The starting design was a 63-residue minibinder that sat with its first strand paired along a strand of the target, phospholipid N-methyltransferase. Its helix and loops covered the surface on either side.

Target sequence: MKSNDSLLFLRSFVKSPKIVGSIVPSSRFLAKTMVKQAIWQEATAVAELGAGTGAITRYIQKNAHENTKVMLFEMDQTMRSMLQNEYPNFTSHPNAATLLNTMKNEGIHELDYIFSGLPFFNFERTLRDTLIEQIYHALKPGGQFIAFQYSLQMKKAGH

Starting binder: MKANIVIYEKVKNPKTGKNRLRLRTIEIPKKDLDKAEKEIMKILEEDEGFPDVDPKKFILEDE

Here is the predicted structure of the unmutated complex.
């Protein structure tokens, strides 16, 4: 069995809450650049997968109109409670793998944008495939899934 | 090492009318990442090499 980078990566986050918190707050340039890809004047509904301590969330709040529906997904209950307190106008939910069901329960048919604070491309394959299928069906035509990926130096050499 | 912003846009193929995902990327140079992101990249590099994940593998289309 091949070492699963996504599982080891997730275990590192679980074992090291400081690392998780540091990644999310320390990604200000990345978070700001991701959020700026959206055309907020036209956005009626968006989601954030893996909101963490709110590094991306704060830029969503700064750019979203008052009537834009924002769903935050964060599996850690403590972080989810903090998000609910700091962003009471957004809804918060535990499991990004249930995105379509959560949208249905919130009366949201389609999303303009989905932002990922999760290291999506380093997840285990089954989780990645489940999430991308949910994301595809959640997006409006013209909607965007905006994520990040770390490129390793050895990959660049190996084309 | 770099972080990339990867964007999938759901677009309609004008010939078939089917939706699909279209990919674009924005490269973030290592100098623009802070310490925590650099530490994550070190962990990924030490974990037996490269992730076997190409964003182009997620170009979904209606059936």
């Amino acid at each position: 069995m091949k070492s699963n980078d996504s599982l080891l990566f997730l275990r590192s986050f679980v074992k090291s809450p400081k690392i998780v918190g540091s990644i999310v707050p320390s990604s200000r340039f990345l978070a700001k650049t991701m959020v700026k890809q959206a055309i907020w004047q036209e956005a009626t509904a968006v989601a954030e997968l893996g909101a963490g301590t709110g590094a991306i969330t704060r830029y969503i709040q700064k750019n979203a109109h008052e009537n834009t529906k924002v769903m935050l997904f964060e599996m850690d209950q403590t972080m989810r409670s903090m998000l609910q307190n700091e962003y009471p106008n957004f809804t918060s939910h535990p499991n990004a793998a249930t995105l379509l069901n959560t949208m249905k329960n919130e009366g949201i048919h389609e999303l303009d944008y989905i932002f990922s604070g999760l290291p999506f491309f380093n997840f285990e394959r089954t989780l990645r495939d489940t999430l991308i299928e949910q994301i595809y069906h959640a997006l409006k035509p013209g909607g965007q899934f905006i994520a990040f990926q770390y490129s390793l130096q050895m990959k660049k050499a190996g084309h | 090492m770099k972080a990339n912003i990867v964007i999938y846009e759901k677009v309609k193929n004008p010939k078939t009318g089917k939706n699909r995902l279209r990919l674009r990327t924005i490269e973030i140079p290592k100098k623009d990442l802070d310490k925590a992101e650099k530490e994550i990249m070190k962990i990924l590099e030490e974990d037996e090499g490269f992730p076997d994940v190409d964003p182009k593998k997620f170009i979904l289309e209606d059936e």

All structures and binding effects were computed rather than measured. Residues belong to the binder unless marked as the target's.

Backbone hydrogen bonds joined Lys2 through Lys10 to the target stretch from Gly142 to Ser151. The helix leaned on target Tyr150, and the tail lay across target Phe121, Ile132 and Tyr136. Each step was made from the reference, the best design up to that point.

In step 1, the Val6 to Ile, Glu37 to Arg and Val53 to Leu mutations compromised predicted affinity. Ile6 added a contact with target Gln149, but Arg37 left target Ser27 and Tyr150, and Leu53 let go of target Phe121, Arg128 and Gln149. The binder shifted, and no mutation could be singled out.

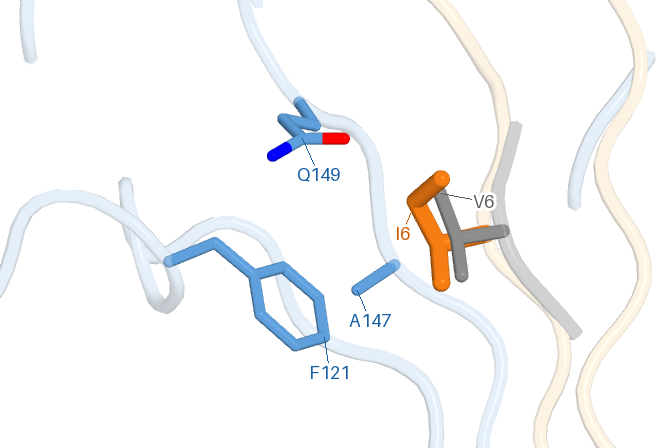
Val6 to Ile beside target Phe121, Ala147 and Gln149, with the old side chain gray, the new one orange and target residues blue. In every panel, a dashed line is a polar contact in that particular model; some don't hold up in repeat predictions, and the text doesn't count them.

Step 2, Ala36 to Ser, was a gain for modelled binding and became the reference. This helix alanine had only grazed target Ile23 and Ser26, whereas serine hydrogen-bonded to the latter. A small hydroxyl group probably suited that polar neighbor while needing little extra room.

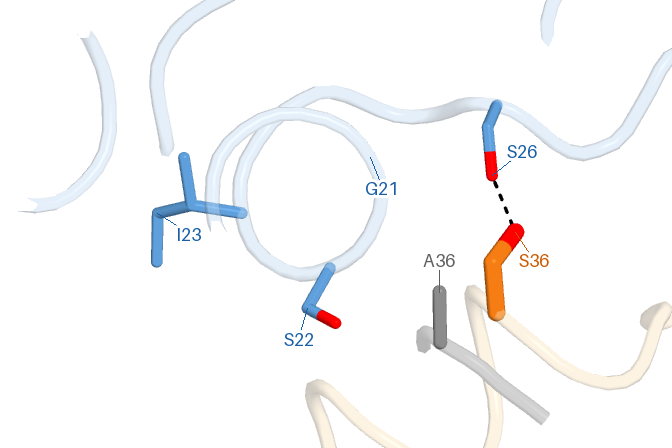
Ala36 to Ser near target Ile23 and Ser26.

Next to the reference, the Asp32 to Tyr variant of step 3 was predicted to bind far worse. This loop position stayed against target Phe29 but lost its backbone hydrogen bond to target Ser27. The binder also moved, breaking the Ser36 hydrogen bond, so the damage may have spread beyond the loop.

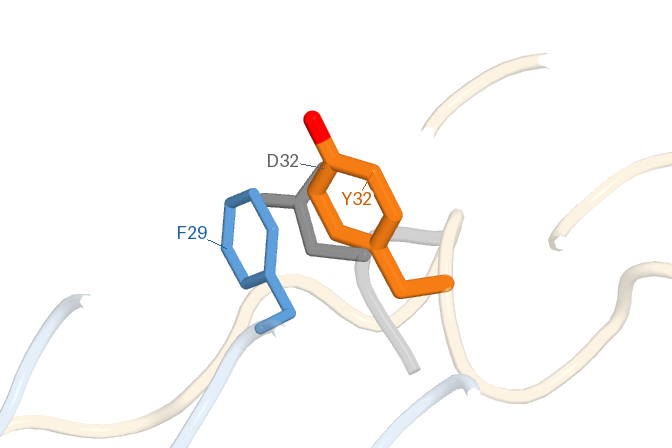
Asp32 to Tyr beside target Phe29.

With Tyr8 to Phe, Asp32 to Tyr and Asp52 to Asn in step 4, computed binding went down. In an altered pose, Phe8 traded target Phe121 for target Phe9, Leu10 and Phe13, and Asn52 came away from target Leu152. Tyr32 kept the backbone bond to target Ser27 this time.

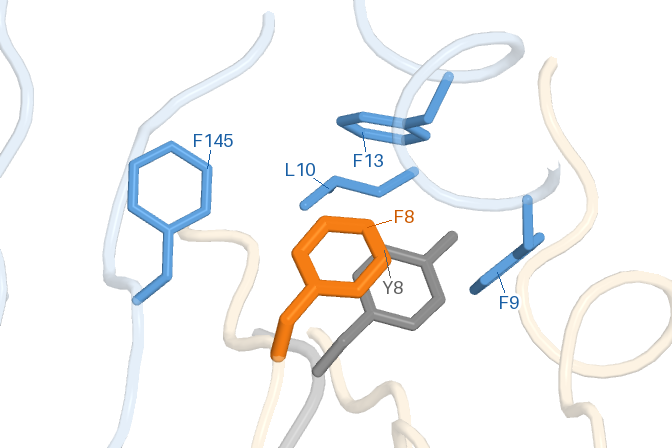
Tyr8 to Phe among target Phe9, Leu10, Phe13 and Phe145, with the old binder overlaid on the new pose.

The Asn4 to Gln, Ile40 to Lys and Ile43 to Asn mutations of step 5 spared predicted affinity, leaving the reference in place. Gln4 added a hydrogen bond to target Gln149, and Lys40 bonded to target Ser26 and the target Val24 backbone. Asn43 lost contact with target Phe13, so polar gains may have balanced lost hydrophobic packing.

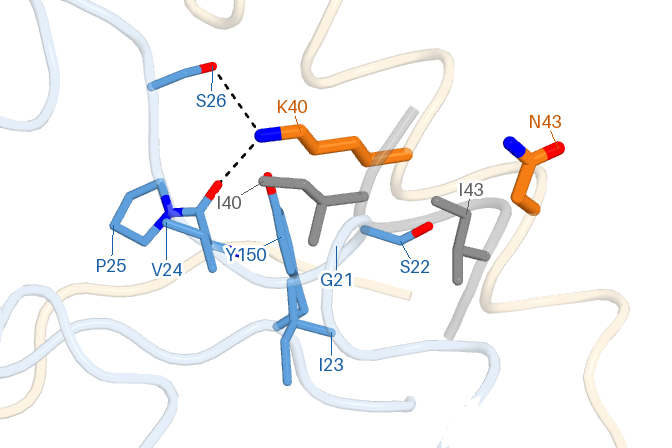
Ile40 to Lys and Ile43 to Asn, with target Val24, Ser26 and Tyr150.

Step 6, combining Lys10 to Arg, Glu37 to Arg and Glu48 to Asp, was a large loss for modelled binding. The binder could not be placed reliably, so its new contacts were unknown. Lys10 had bonded to the backbone of target Tyr136 and Leu139, while the glutamates made little contact, making Arg10 a plausible but unproven cause.

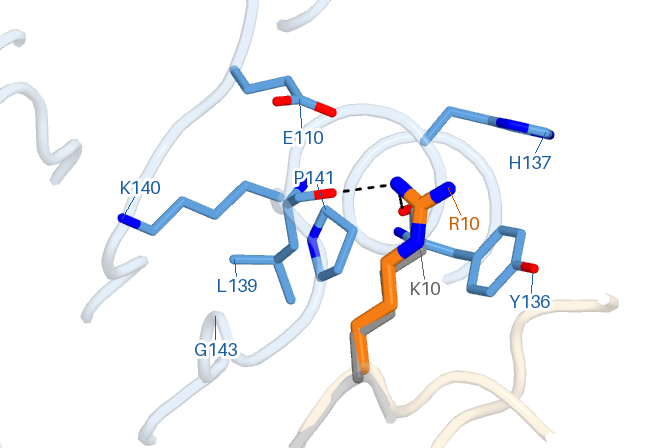
Lys10 to Arg near target Tyr136, Leu139 and Pro141.

Compared with the reference, step 7's variant with Asn4 to Thr, Glu9 to Arg and Asp62 to Glu was expected to bind worse. Thr4 preserved the strand pairing, and Arg9 added a bond to the target Gly142 backbone. Glu62 touched target Tyr136 without aspartate's hydrogen bonds, perhaps because the longer side chain spoiled their geometry.

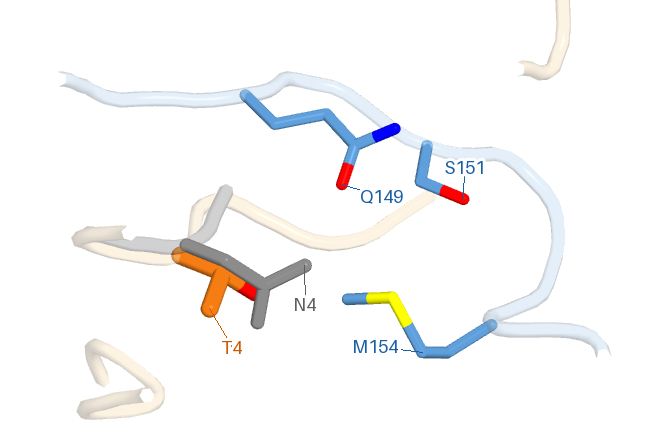
Asn4 to Thr beside target Gln149 and Ser151.

When step 8 brought Lys2 to Glu, Tyr8 to His and Phe58 to Met, predicted binding fell. Glu2 and Met58 kept their predecessors' partners. The smaller, more polar His8 held the backbone bond to target Phe145 but no longer packed against it, and the Ser36 hydrogen bond disappeared. Either loss could have contributed.

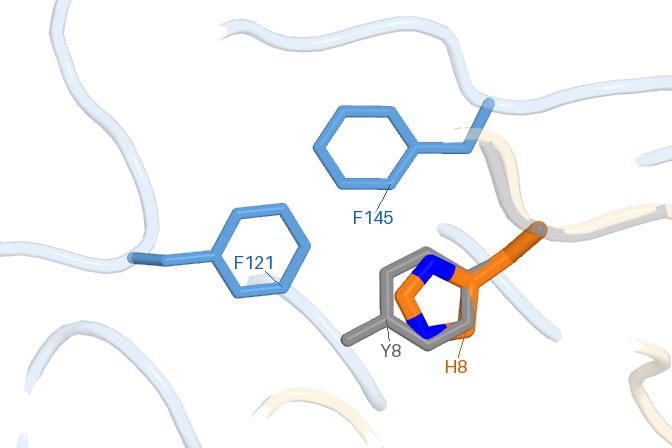
Tyr8 to His beside target Phe121 and Phe145.

In step 9, the Asp62 to Tyr mutation weakened computed affinity. The ring lay against target Glu133 and Tyr136, replacing hydrogen bonds to the latter, and Leu60 lost contact with both. A bulky residue in this part of the tail apparently competed with its own neighbor.

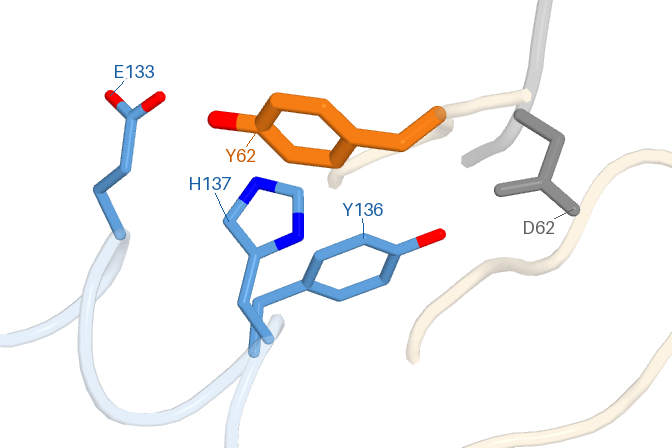
Asp62 to Tyr near target Glu133, Tyr136 and His137.

Asp34 to Tyr, step 10, was a heavy loss for predicted binding. Aspartate had rested on target Ser26 and Ser27, whereas tyrosine found no lasting partner. The Ser36 hydrogen bond and Met41's contact with target Tyr150 also went, suggesting that the small polar residue had helped seat the helix.

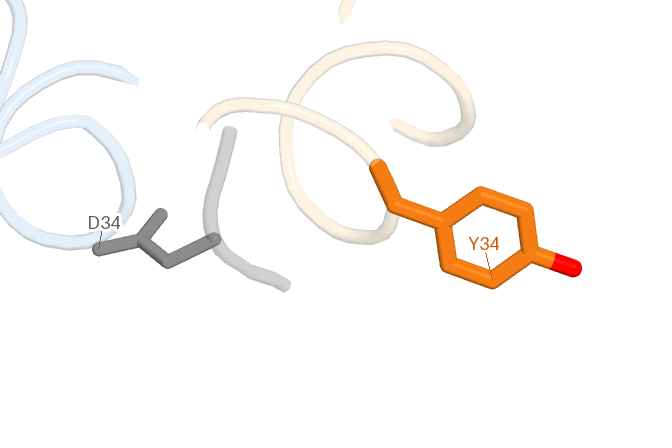
Asp34 to Tyr, with the old binder overlaid on the new pose and no target residue near enough to draw.

Next to the reference, step 11's variant with Ser36 to Tyr, Ile40 to Ala and Glu48 to Ile was modelled to bind about equally well and was not kept. Tyr36 packed against target Ser26 instead of bonding to it, and Ala40 fell short of target Ile23 and Tyr150. Ile48 reached target Asn122, possibly compensating.

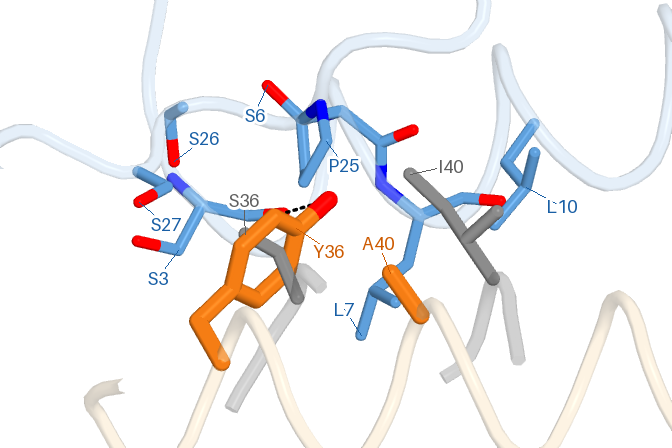
Ser36 to Tyr and Ile40 to Ala, with target Pro25, Ser26 and Ser27.

With Ile40 to Val in step 12, predicted binding stayed put, as did the reference. The shorter side chain retained target Tyr150 and gave up target Ile23, a contact that therefore seemed dispensable.

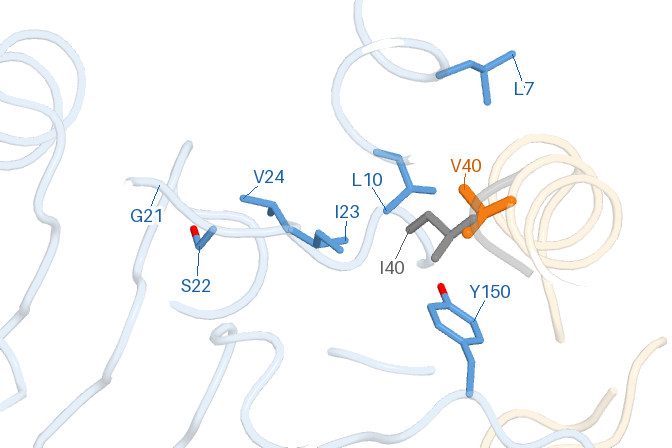
Ile40 to Val near target Ile23 and Tyr150.

In step 13, the Val6 to Thr, Lys10 to Val and Leu21 to Tyr mutations compromised modelled affinity. Thr6 exchanged hydrophobic contact with target Phe121 for a hydrogen bond to target Gln149. Val10, lacking an amine, lost lysine's bonds to target Tyr136 and Leu139. Tyr21 bonded to the target Tyr136 backbone, apparently without making up the difference.

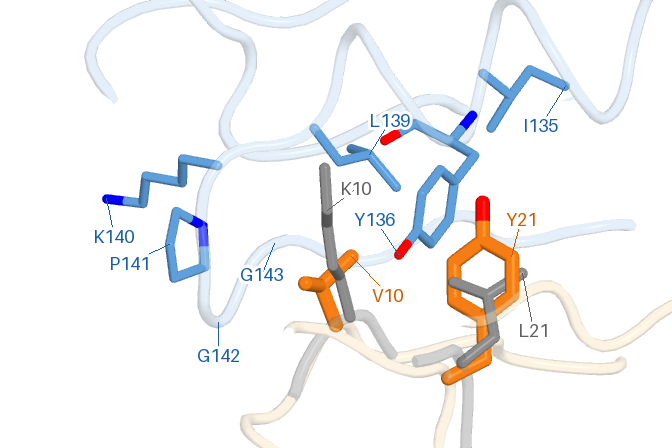
Lys10 to Val and Leu21 to Tyr, with target Tyr136, Leu139 and Pro141.

Step 14, combining Ala3 to Leu, Tyr8 to Phe and Lys57 to Glu, was a gain for predicted binding, and these mutations joined Ser36 in the reference. Leu3 kept alanine's contact with target Tyr150 and also reached target Leu30 and Phe148. Phe8 had the same partners as tyrosine, and position 57 still only brushed target Arg125, though now with a complementary charge. Fuller hydrophobic packing by Leu3 was a likely contributor, but it was never tested alone.

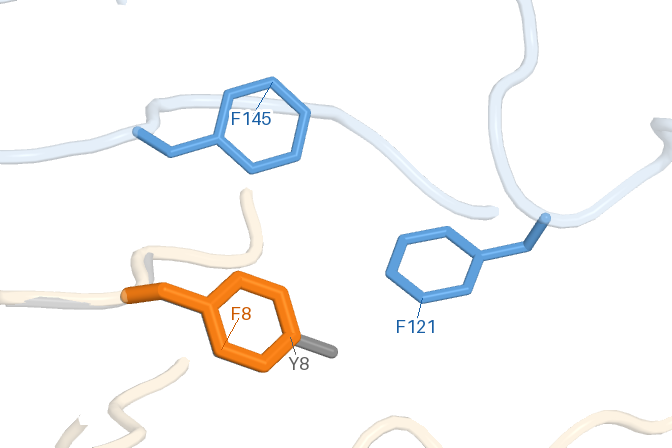
Tyr8 to Phe beside target Phe121 and Phe145.

Against this new reference, the Asp52 to Asn variant of step 15 was expected to bind about as well and was set aside. Both side chains lay on target Leu152, suggesting that charge mattered little at this loop position.

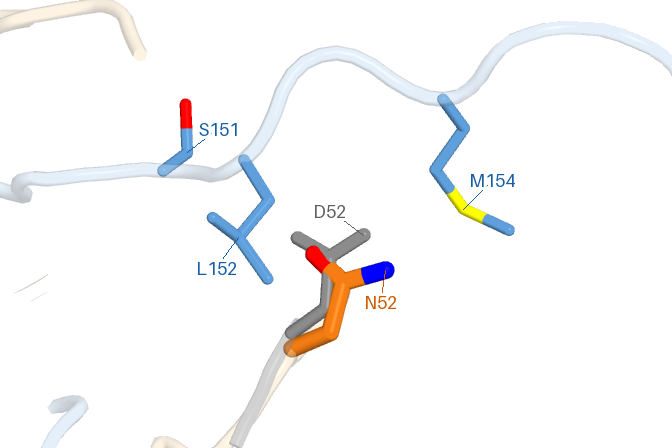
Asp52 to Asn near target Ser151, Leu152 and Met154.

After Ile5 to Val, Glu57 to Ile and Asp62 to Pro in step 16, computed binding dropped. Val5 retained target Thr33 and Met34 but no longer reached target Leu30, and Ile57 had no stable partner. Pro62, which has neither a carboxylate nor a backbone NH, lost the hydrogen bonds to target Tyr136.

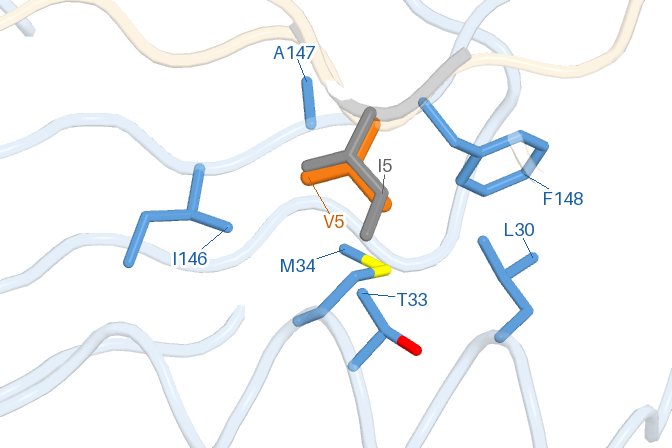
Ile5 to Val among target Leu30, Thr33 and Met34.

The Phe8 to Tyr, Asp32 to Tyr and Asp52 to Asn mutations of step 17 left predicted affinity about the same and were not adopted. Tyr8 kept target Phe121 and Phe145, while Asn52 eased away from target Leu152. Tyr32 stayed on target Phe29 and gained a backbone bond to target Ser27. Its cost thus seemed to depend on the surrounding sequence and pose.

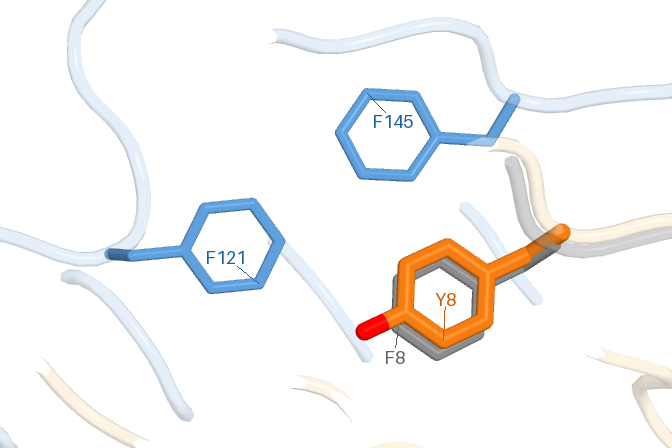
Phe8 to Tyr beside target Phe121 and Phe145.

The best design overall came from step 14 and carried Ala3 to Leu, Tyr8 to Phe, Ala36 to Ser and Lys57 to Glu. It was predicted to bind better than the start, with a confidently modelled interface.

Final binder: MKLNIVIFEKVKNPKTGKNRLRLRTIEIPKKDLDKSEKEIMKILEEDEGFPDVDPKEFILEDE

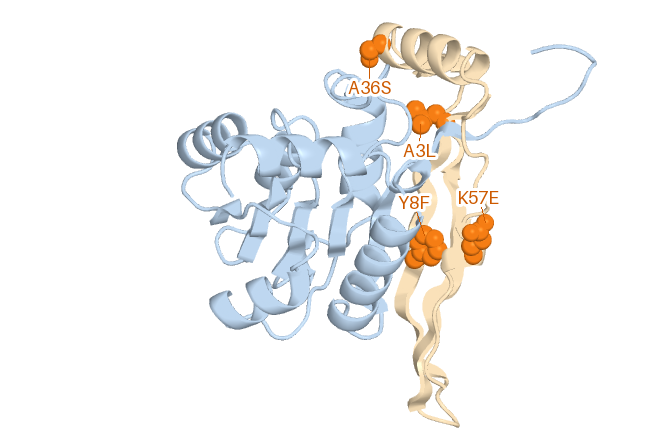
The final complex, with the target pale blue, the binder pale orange and side chains that differ from the start as orange spheres.

For this target, the predictions favor a paired first strand lined with hydrophobic side chains: leucine at 3 and isoleucine at 5 toward target Leu30, and valine at 6 with phenylalanine or tyrosine at 8 toward target Phe121. Around that core they favor well-placed polar groups, with Lys10 and Asp62 bonding to target Tyr136, and the small Asp34 and Ser36 beside target Ser26. Positions 34, 36 and 62 were tested alone, whereas the strand preferences are inferred from combined mutations.

Positions 40 and 52 appear tolerant. The predictions disfavor tyrosine at 34 or 62 and make it a risk at 32. More tentatively, they argue against replacing Lys10 or introducing Thr6, His8 or Arg37.